Engineer: Which surface does this minibinder cover? The target is 7,8-dihydroneopterin aldolase from an unclassified Bacteroidota organism.

Target sequence: MGLIEIEDIEVFAYHGCTESEKIIGGNFIVDISYKYNSAKAEENDDITLAVNYQDITNIAREEMRQTSNLIEHVCKRIFDKIKLKYNKNISYLKVTISKKNPPVGGFVKNVKFTKEENI

Starting binder: DLRYRRYKVSARRAARILRRLFRVGGRRLRASKEGDVLRFFLPTKRSDIYVIVVPAGDYYYFFLFERRRDDSQ

Analyst: It covers the target's short helix from Glu19 to Ile24, the following Gly25 and Gly26, and nearby Phe12, Tyr14 and Pro103. All structures and binding effects here are computed, not measured. The starting binder is the baseline until a variant improves on it.

Engineer: What does p.Arg6Phe/p.Glu66Asn do, in the binder's first and fifth strands?

Analyst: Predicted affinity falls sharply. Binder Glu66 hydrogen-bonds to the backbone of target Glu19 and Ser20, and to the Ser20 hydroxyl. Asn66 merely rests against that serine, whose hydroxyl also loses its bond to binder Arg5. Binder Phe6 reaches target Phe107, apparently without compensating.

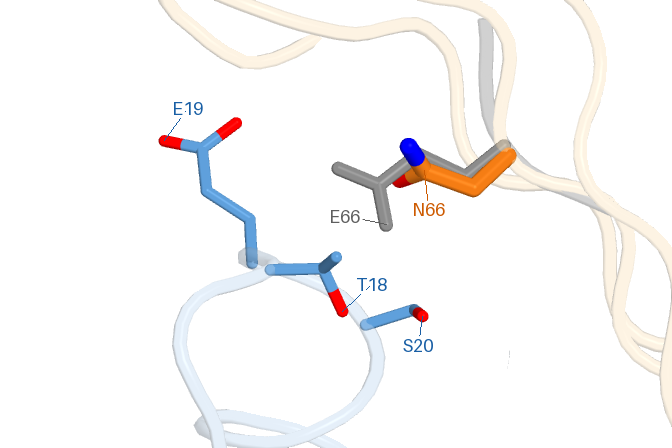
The p.Glu66Asn site, with the old side chain gray, the new one orange, and target Thr18, Glu19 and Ser20 blue. In every panel, a dashed line is a polar contact in that particular model; only those that persist from model to model count as bonds in the text.

Engineer: And p.Ser47Arg/p.Ile49Pro, in the fourth strand?

Analyst: The calculation strongly disfavors it. Binder Ile49 ordinarily lies against target Glu19 and Ser20, while binder Ser47 grazes that glutamate. The variant cannot be placed reliably. Proline may disrupt the strand, though its effect is not isolated.

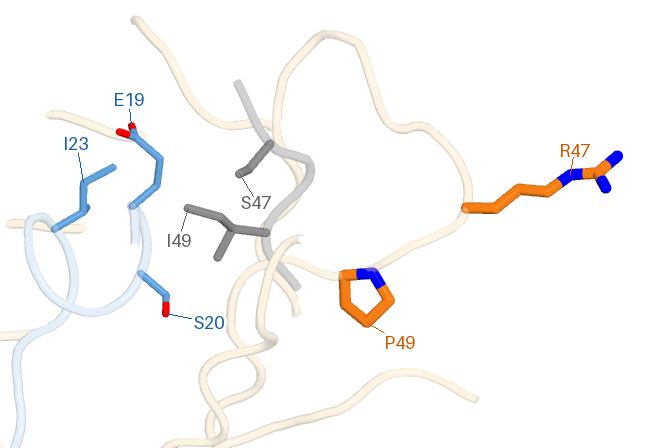
Variant p.Ser47Arg/p.Ile49Pro laid onto the baseline pose, beside target Glu19, Ser20 and Ile23.

Engineer: How about p.Tyr7His, in the first strand?

Analyst: It is expected to be a much weaker binder. Histidine keeps the hydrogen bond to target Gly25's backbone, but loses tyrosine's bond to target Ile24's backbone and its packing against target Phe12 and Gly25. The smaller ring probably cannot span this patch.

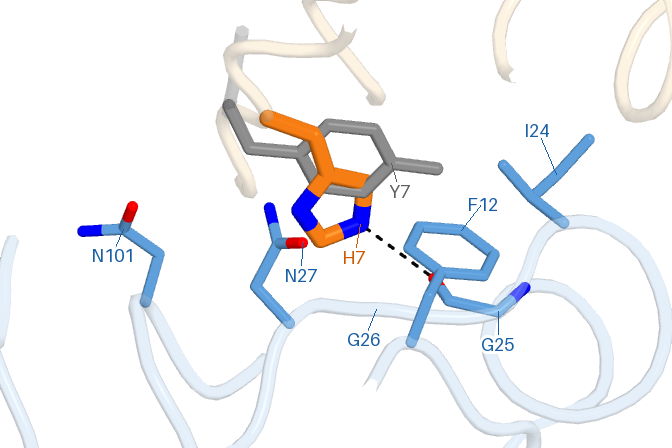
The p.Tyr7His site among target Phe12, Ile24, Gly25 and Gly26.

Engineer: What about p.Arg5Gln/p.Leu21Met/p.Glu66Asn?

Analyst: Predicted affinity is far lower, with no dependable bound arrangement. In the baseline, binder Arg5 reaches from the first strand to bond with the backbone of target Ser20 and Gly25, and binder Leu21, in the first helix, touches target Ile24. With binder Glu66 also replaced, no single cause can be assigned.

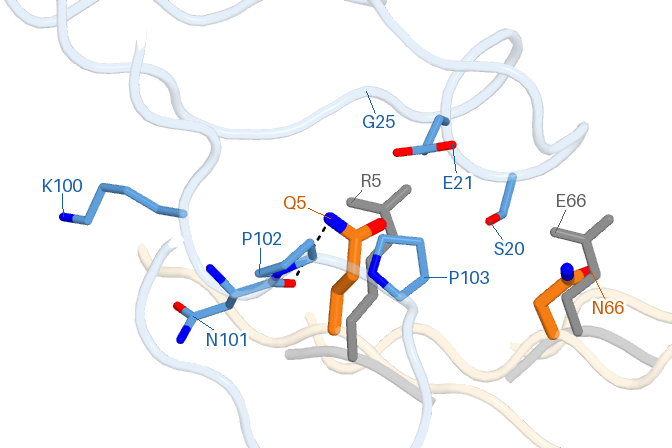
Substitutions p.Arg5Gln/p.Glu66Asn near target Ser20, Glu21, Gly25 and Pro103.

Engineer: What does p.Glu66Ala do alone?

Analyst: It is predicted to weaken binding greatly, and no convincing complex emerges. This isolates binder Glu66. A methyl group cannot accept hydrogen bonds, whereas a carboxylate likely suits the exposed backbone NH groups where the target helix begins.

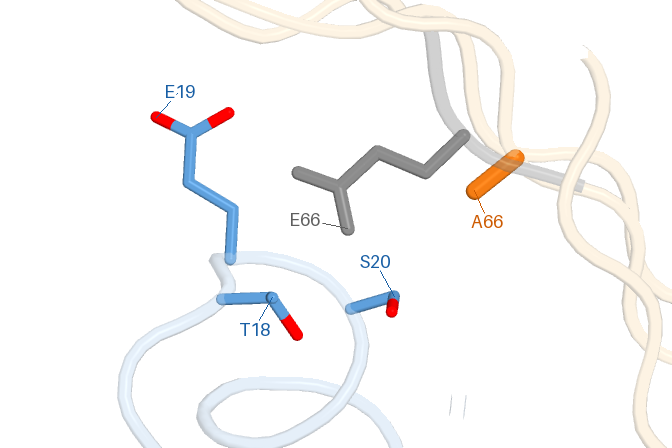
The p.Glu66Ala site facing target Thr18, Glu19 and Ser20.

Engineer: And p.Leu21Arg/p.Glu66Gln?

Analyst: Predicted affinity falls steeply, leaving the binder's placement uncertain. Glutamine has glutamate's length without its charge, and arginine puts a charge where leucine meets nonpolar target Ile24. Either could be costly.

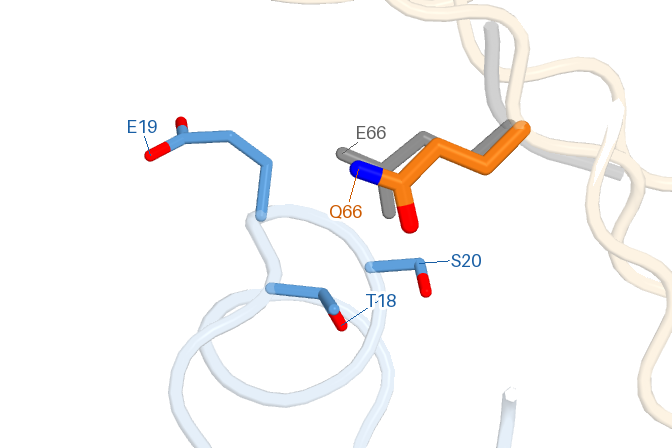
Substitution p.Glu66Gln superimposed on the baseline pose, near target Thr18, Glu19 and Ser20.

Engineer: How does p.Val24Ile/p.Leu42Lys/p.Glu66Asp fare?

Analyst: It is heavily disfavored by the calculation, with no trustworthy geometry. In the baseline, target Ile23 meets Val24 of the binder's helix and just brushes Leu42 of its third strand. Lysine may suit that greasy neighbor poorly, and aspartate may be too short for glutamate's bonds.

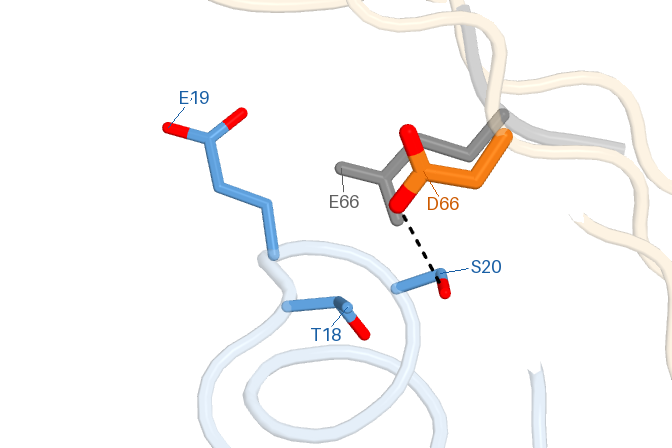
The p.Glu66Asp site beside target Thr18, Glu19 and Ser20.

Engineer: What happens with p.Arg5Ile/p.Glu66Gln?

Analyst: A much weaker binder is expected. Its contacts cannot be modelled confidently, but isoleucine's side chain cannot donate arginine's hydrogen bonds, and the carboxylate is gone again. Both may contribute.

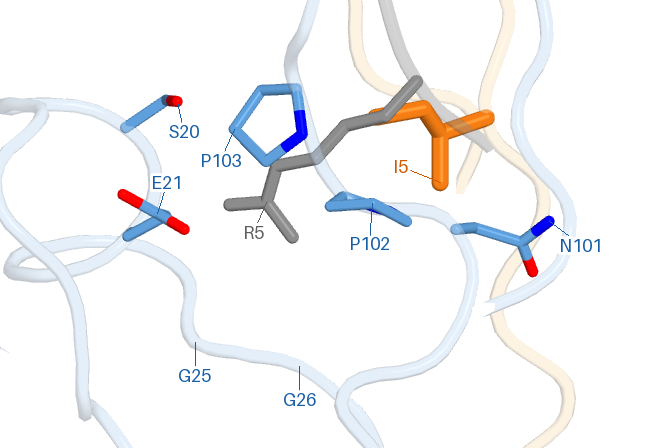
The p.Arg5Ile site near target Ser20, Glu21, Gly25 and Pro103.

Engineer: And p.Ile17Val/p.Val24Ile, both in the first helix?

Analyst: Predicted affinity rises, and this becomes the baseline. Binder Val17 still touches target Phe12 and Ile24, and binder Ile24 keeps the contact with target Ile23. Binder Tyr7 and Val51 gain packing against target Ile24, although the tyrosine loses its bond to target Gly25. Redistributing nonpolar bulk may improve the fit, but neither substitution earns separate credit.

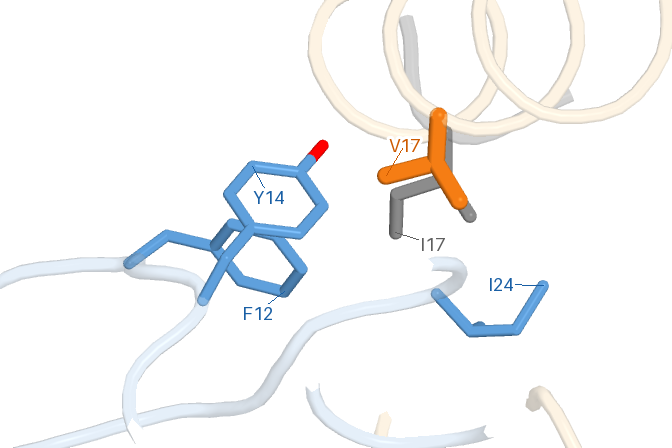
The p.Ile17Val site with target Phe12, Tyr14 and Ile24.

Engineer: What about p.Arg6Ser/p.Ser47Arg/p.Ile49Leu?

Analyst: This variant is predicted to weaken binding considerably. Binder positions 46, 47 and 49 all lose their packing against target Glu19, though the leucine still touches target Ser20. Binder Ser6, like arginine, only skims target Asn101. Poorer coverage of the target helix is a plausible cause.

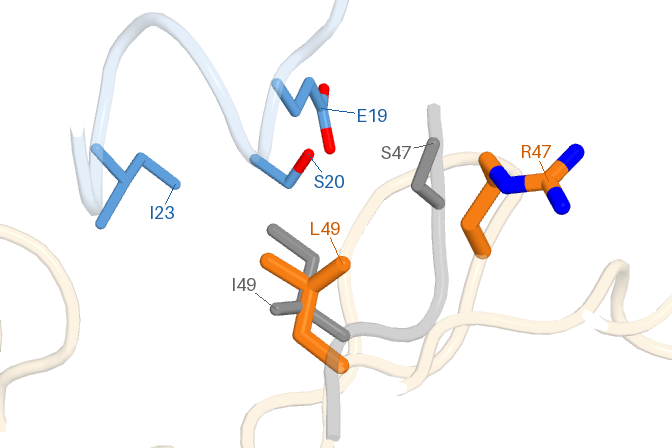
Substitutions p.Ser47Arg/p.Ile49Leu beside target Glu19, Ser20 and Ile23.

Engineer: And p.Asp70Ser, in the binder's tail?

Analyst: Predicted affinity is lower. Neither residue holds a target contact, so direct interactions do not explain it. Elsewhere, binder Leu42 and Arg46 lose packing, and binder Glu66 comes near the like charge of target Glu19, suggesting an indirect effect.

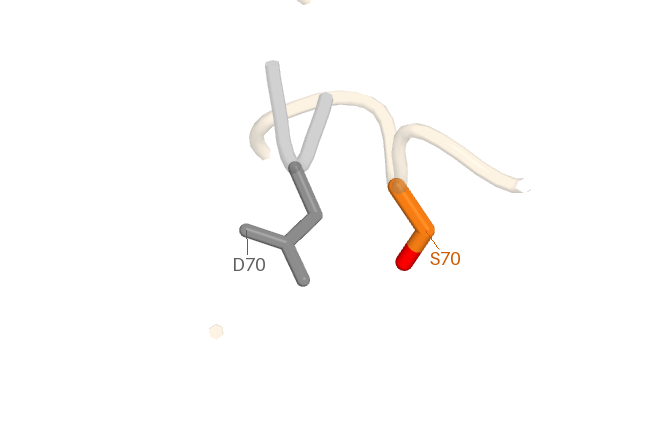
The p.Asp70Ser site, with no target residue close enough to draw.

Engineer: How does p.Arg16Leu/p.Arg39Phe/p.Arg46Lys compare?

Analyst: The calculation favors it, and all three substitutions carry forward. Binder loop residue Lys46 lies against target Glu19, just like arginine. Binder positions 16 and 39, in the first helix and third strand, make no lasting target contact before or after. The contacts leave this gain unexplained.

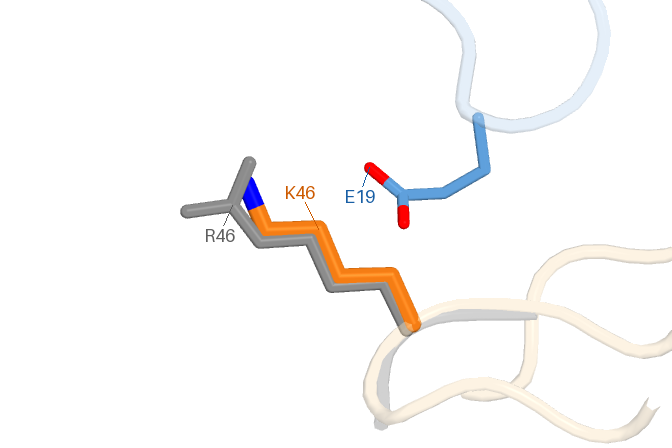
The p.Arg46Lys site next to target Glu19.

Engineer: What does p.Arg5Asn/p.Glu66Ser do?

Analyst: Predicted affinity falls a long way, and the binder finds no reliable position. Both replacements are polar but shorter, probably too short to reproduce the hydrogen bonds around target Ser20.

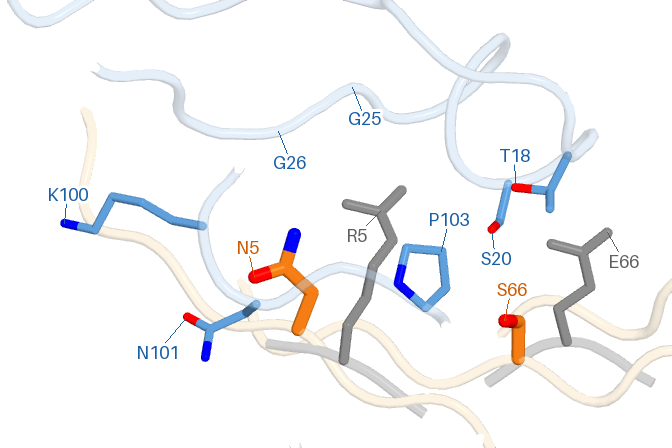
Substitutions p.Arg5Asn/p.Glu66Ser near target Thr18, Ser20, Gly25 and Pro103.

Engineer: And p.Leu64Ile, in the fifth strand?

Analyst: It is expected to be a stronger binder and becomes the baseline. Both side chains touch target Ile24, and binder Arg5 loses its bond to the target Ser20 hydroxyl, so the contacts offer no clear reason. Isoleucine's branching near the backbone may suit the strand better.

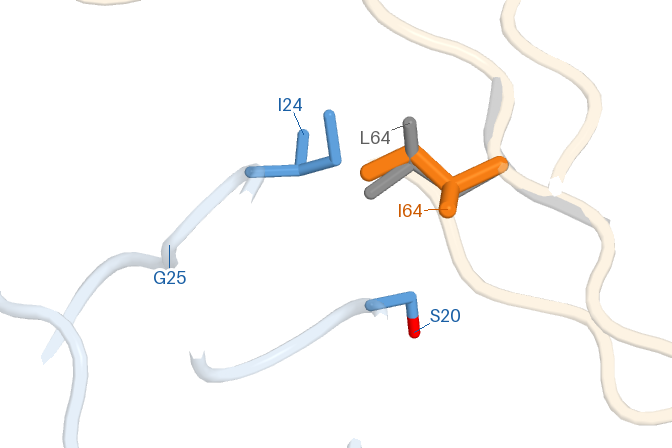
The p.Leu64Ile site with target Ser20, Ile24 and Gly25.

Engineer: What about p.Lys8Leu, in the first strand?

Analyst: Predicted affinity is essentially unchanged, so the baseline keeps lysine. Either residue hydrogen-bonds to target Asn27 through its own backbone, which probably explains why the side chain matters little.

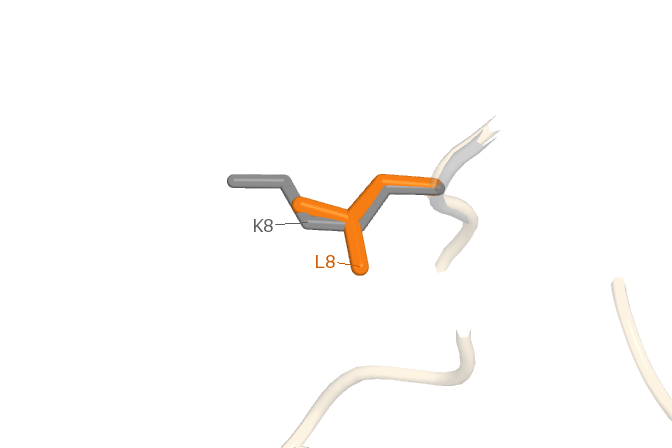
The p.Lys8Leu site, with no target residue within drawing range.

Engineer: How does p.Ile49Gln fare?

Analyst: It is strongly disfavored by the calculation. Glutamine keeps the packing against target Glu19 and Ser20 and adds a hydrogen bond to that serine's backbone. However, binder Tyr7, Lys8 and Leu21 lose contacts with target Gly25, Asn27 and Ile24, respectively. The extra bond seems to come at the expense of the wider fit.

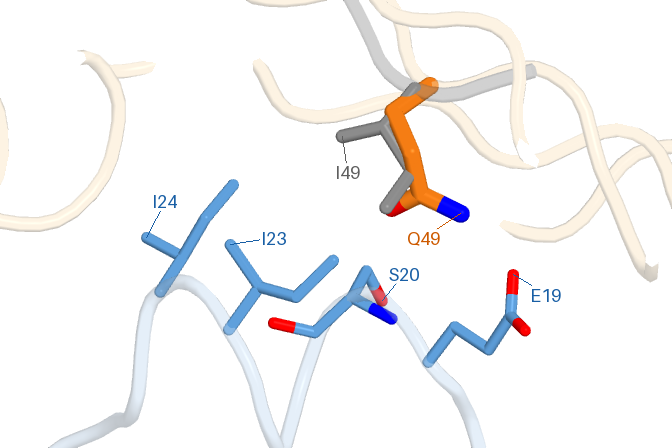
The p.Ile49Gln site beside target Glu19, Ser20, Ile23 and Ile24.

Engineer: And p.Ile24Val/p.Glu66Ile?

Analyst: Predicted affinity is much lower. The restored binder Val24 still meets target Ile23, but binder Ile66 only leans on target Ser20, without hydrogen bonds. Binder Arg5 also loses its bond to that serine's backbone. Given the alanine variant, the missing glutamate is the likelier cause.

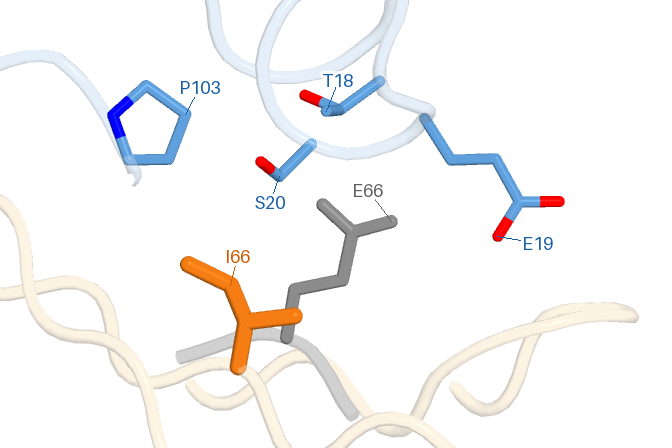
The p.Glu66Ile site near target Thr18, Glu19, Ser20 and Pro103.

Engineer: Which design comes out best overall?

Analyst: The one carrying p.Arg16Leu/p.Ile17Val/p.Val24Ile/p.Arg39Phe/p.Arg46Lys/p.Leu64Ile. Its predicted affinity is far higher than the starting binder's, and its interface is modelled with confidence.

Final binder: DLRYRRYKVSARRAALVLRRLFRIGGRRLRASKEGDVLFFFLPTKKSDIYVIVVPAGDYYYFFIFERRRDDSQ

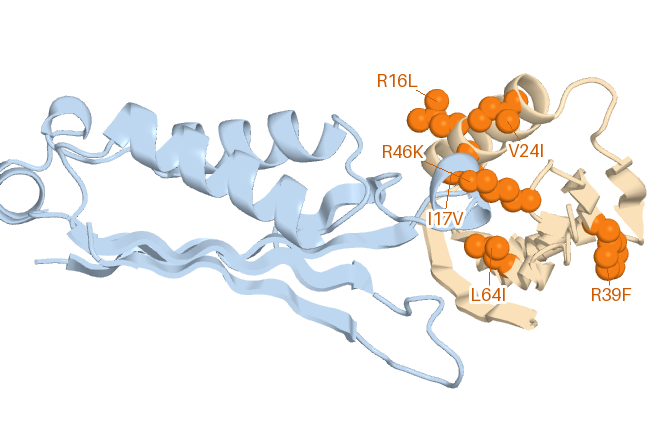
The whole final complex, with the target pale blue, the binder pale orange, and side chains that differ from the start as orange spheres.

Engineer: So what does this target want from a binder?

Analyst: The predictions favor hydrogen bonds at both ends of the target's short helix. Binder Glu66 holds its beginning, binder Tyr7 bonds to its end while covering target Phe12, and the long binder Arg5 bridges target Ser20 and Gly25, although no variant changes that arginine alone.

They also favor branched, nonpolar side chains along that helix: binder Val17, Leu21, Val51 and Ile64 around target Ile24, binder Ile24 and Leu42 against target Ile23, and binder Ile49 over target Glu19 and Ser20. At the interface, predicted gains accompany conservative substitutions.

The calculations argue against swapping binder Tyr7 for histidine, putting polar glutamine at binder position 49, or giving up binder Glu66: every variant lacking that glutamate is expected to bind much more weakly.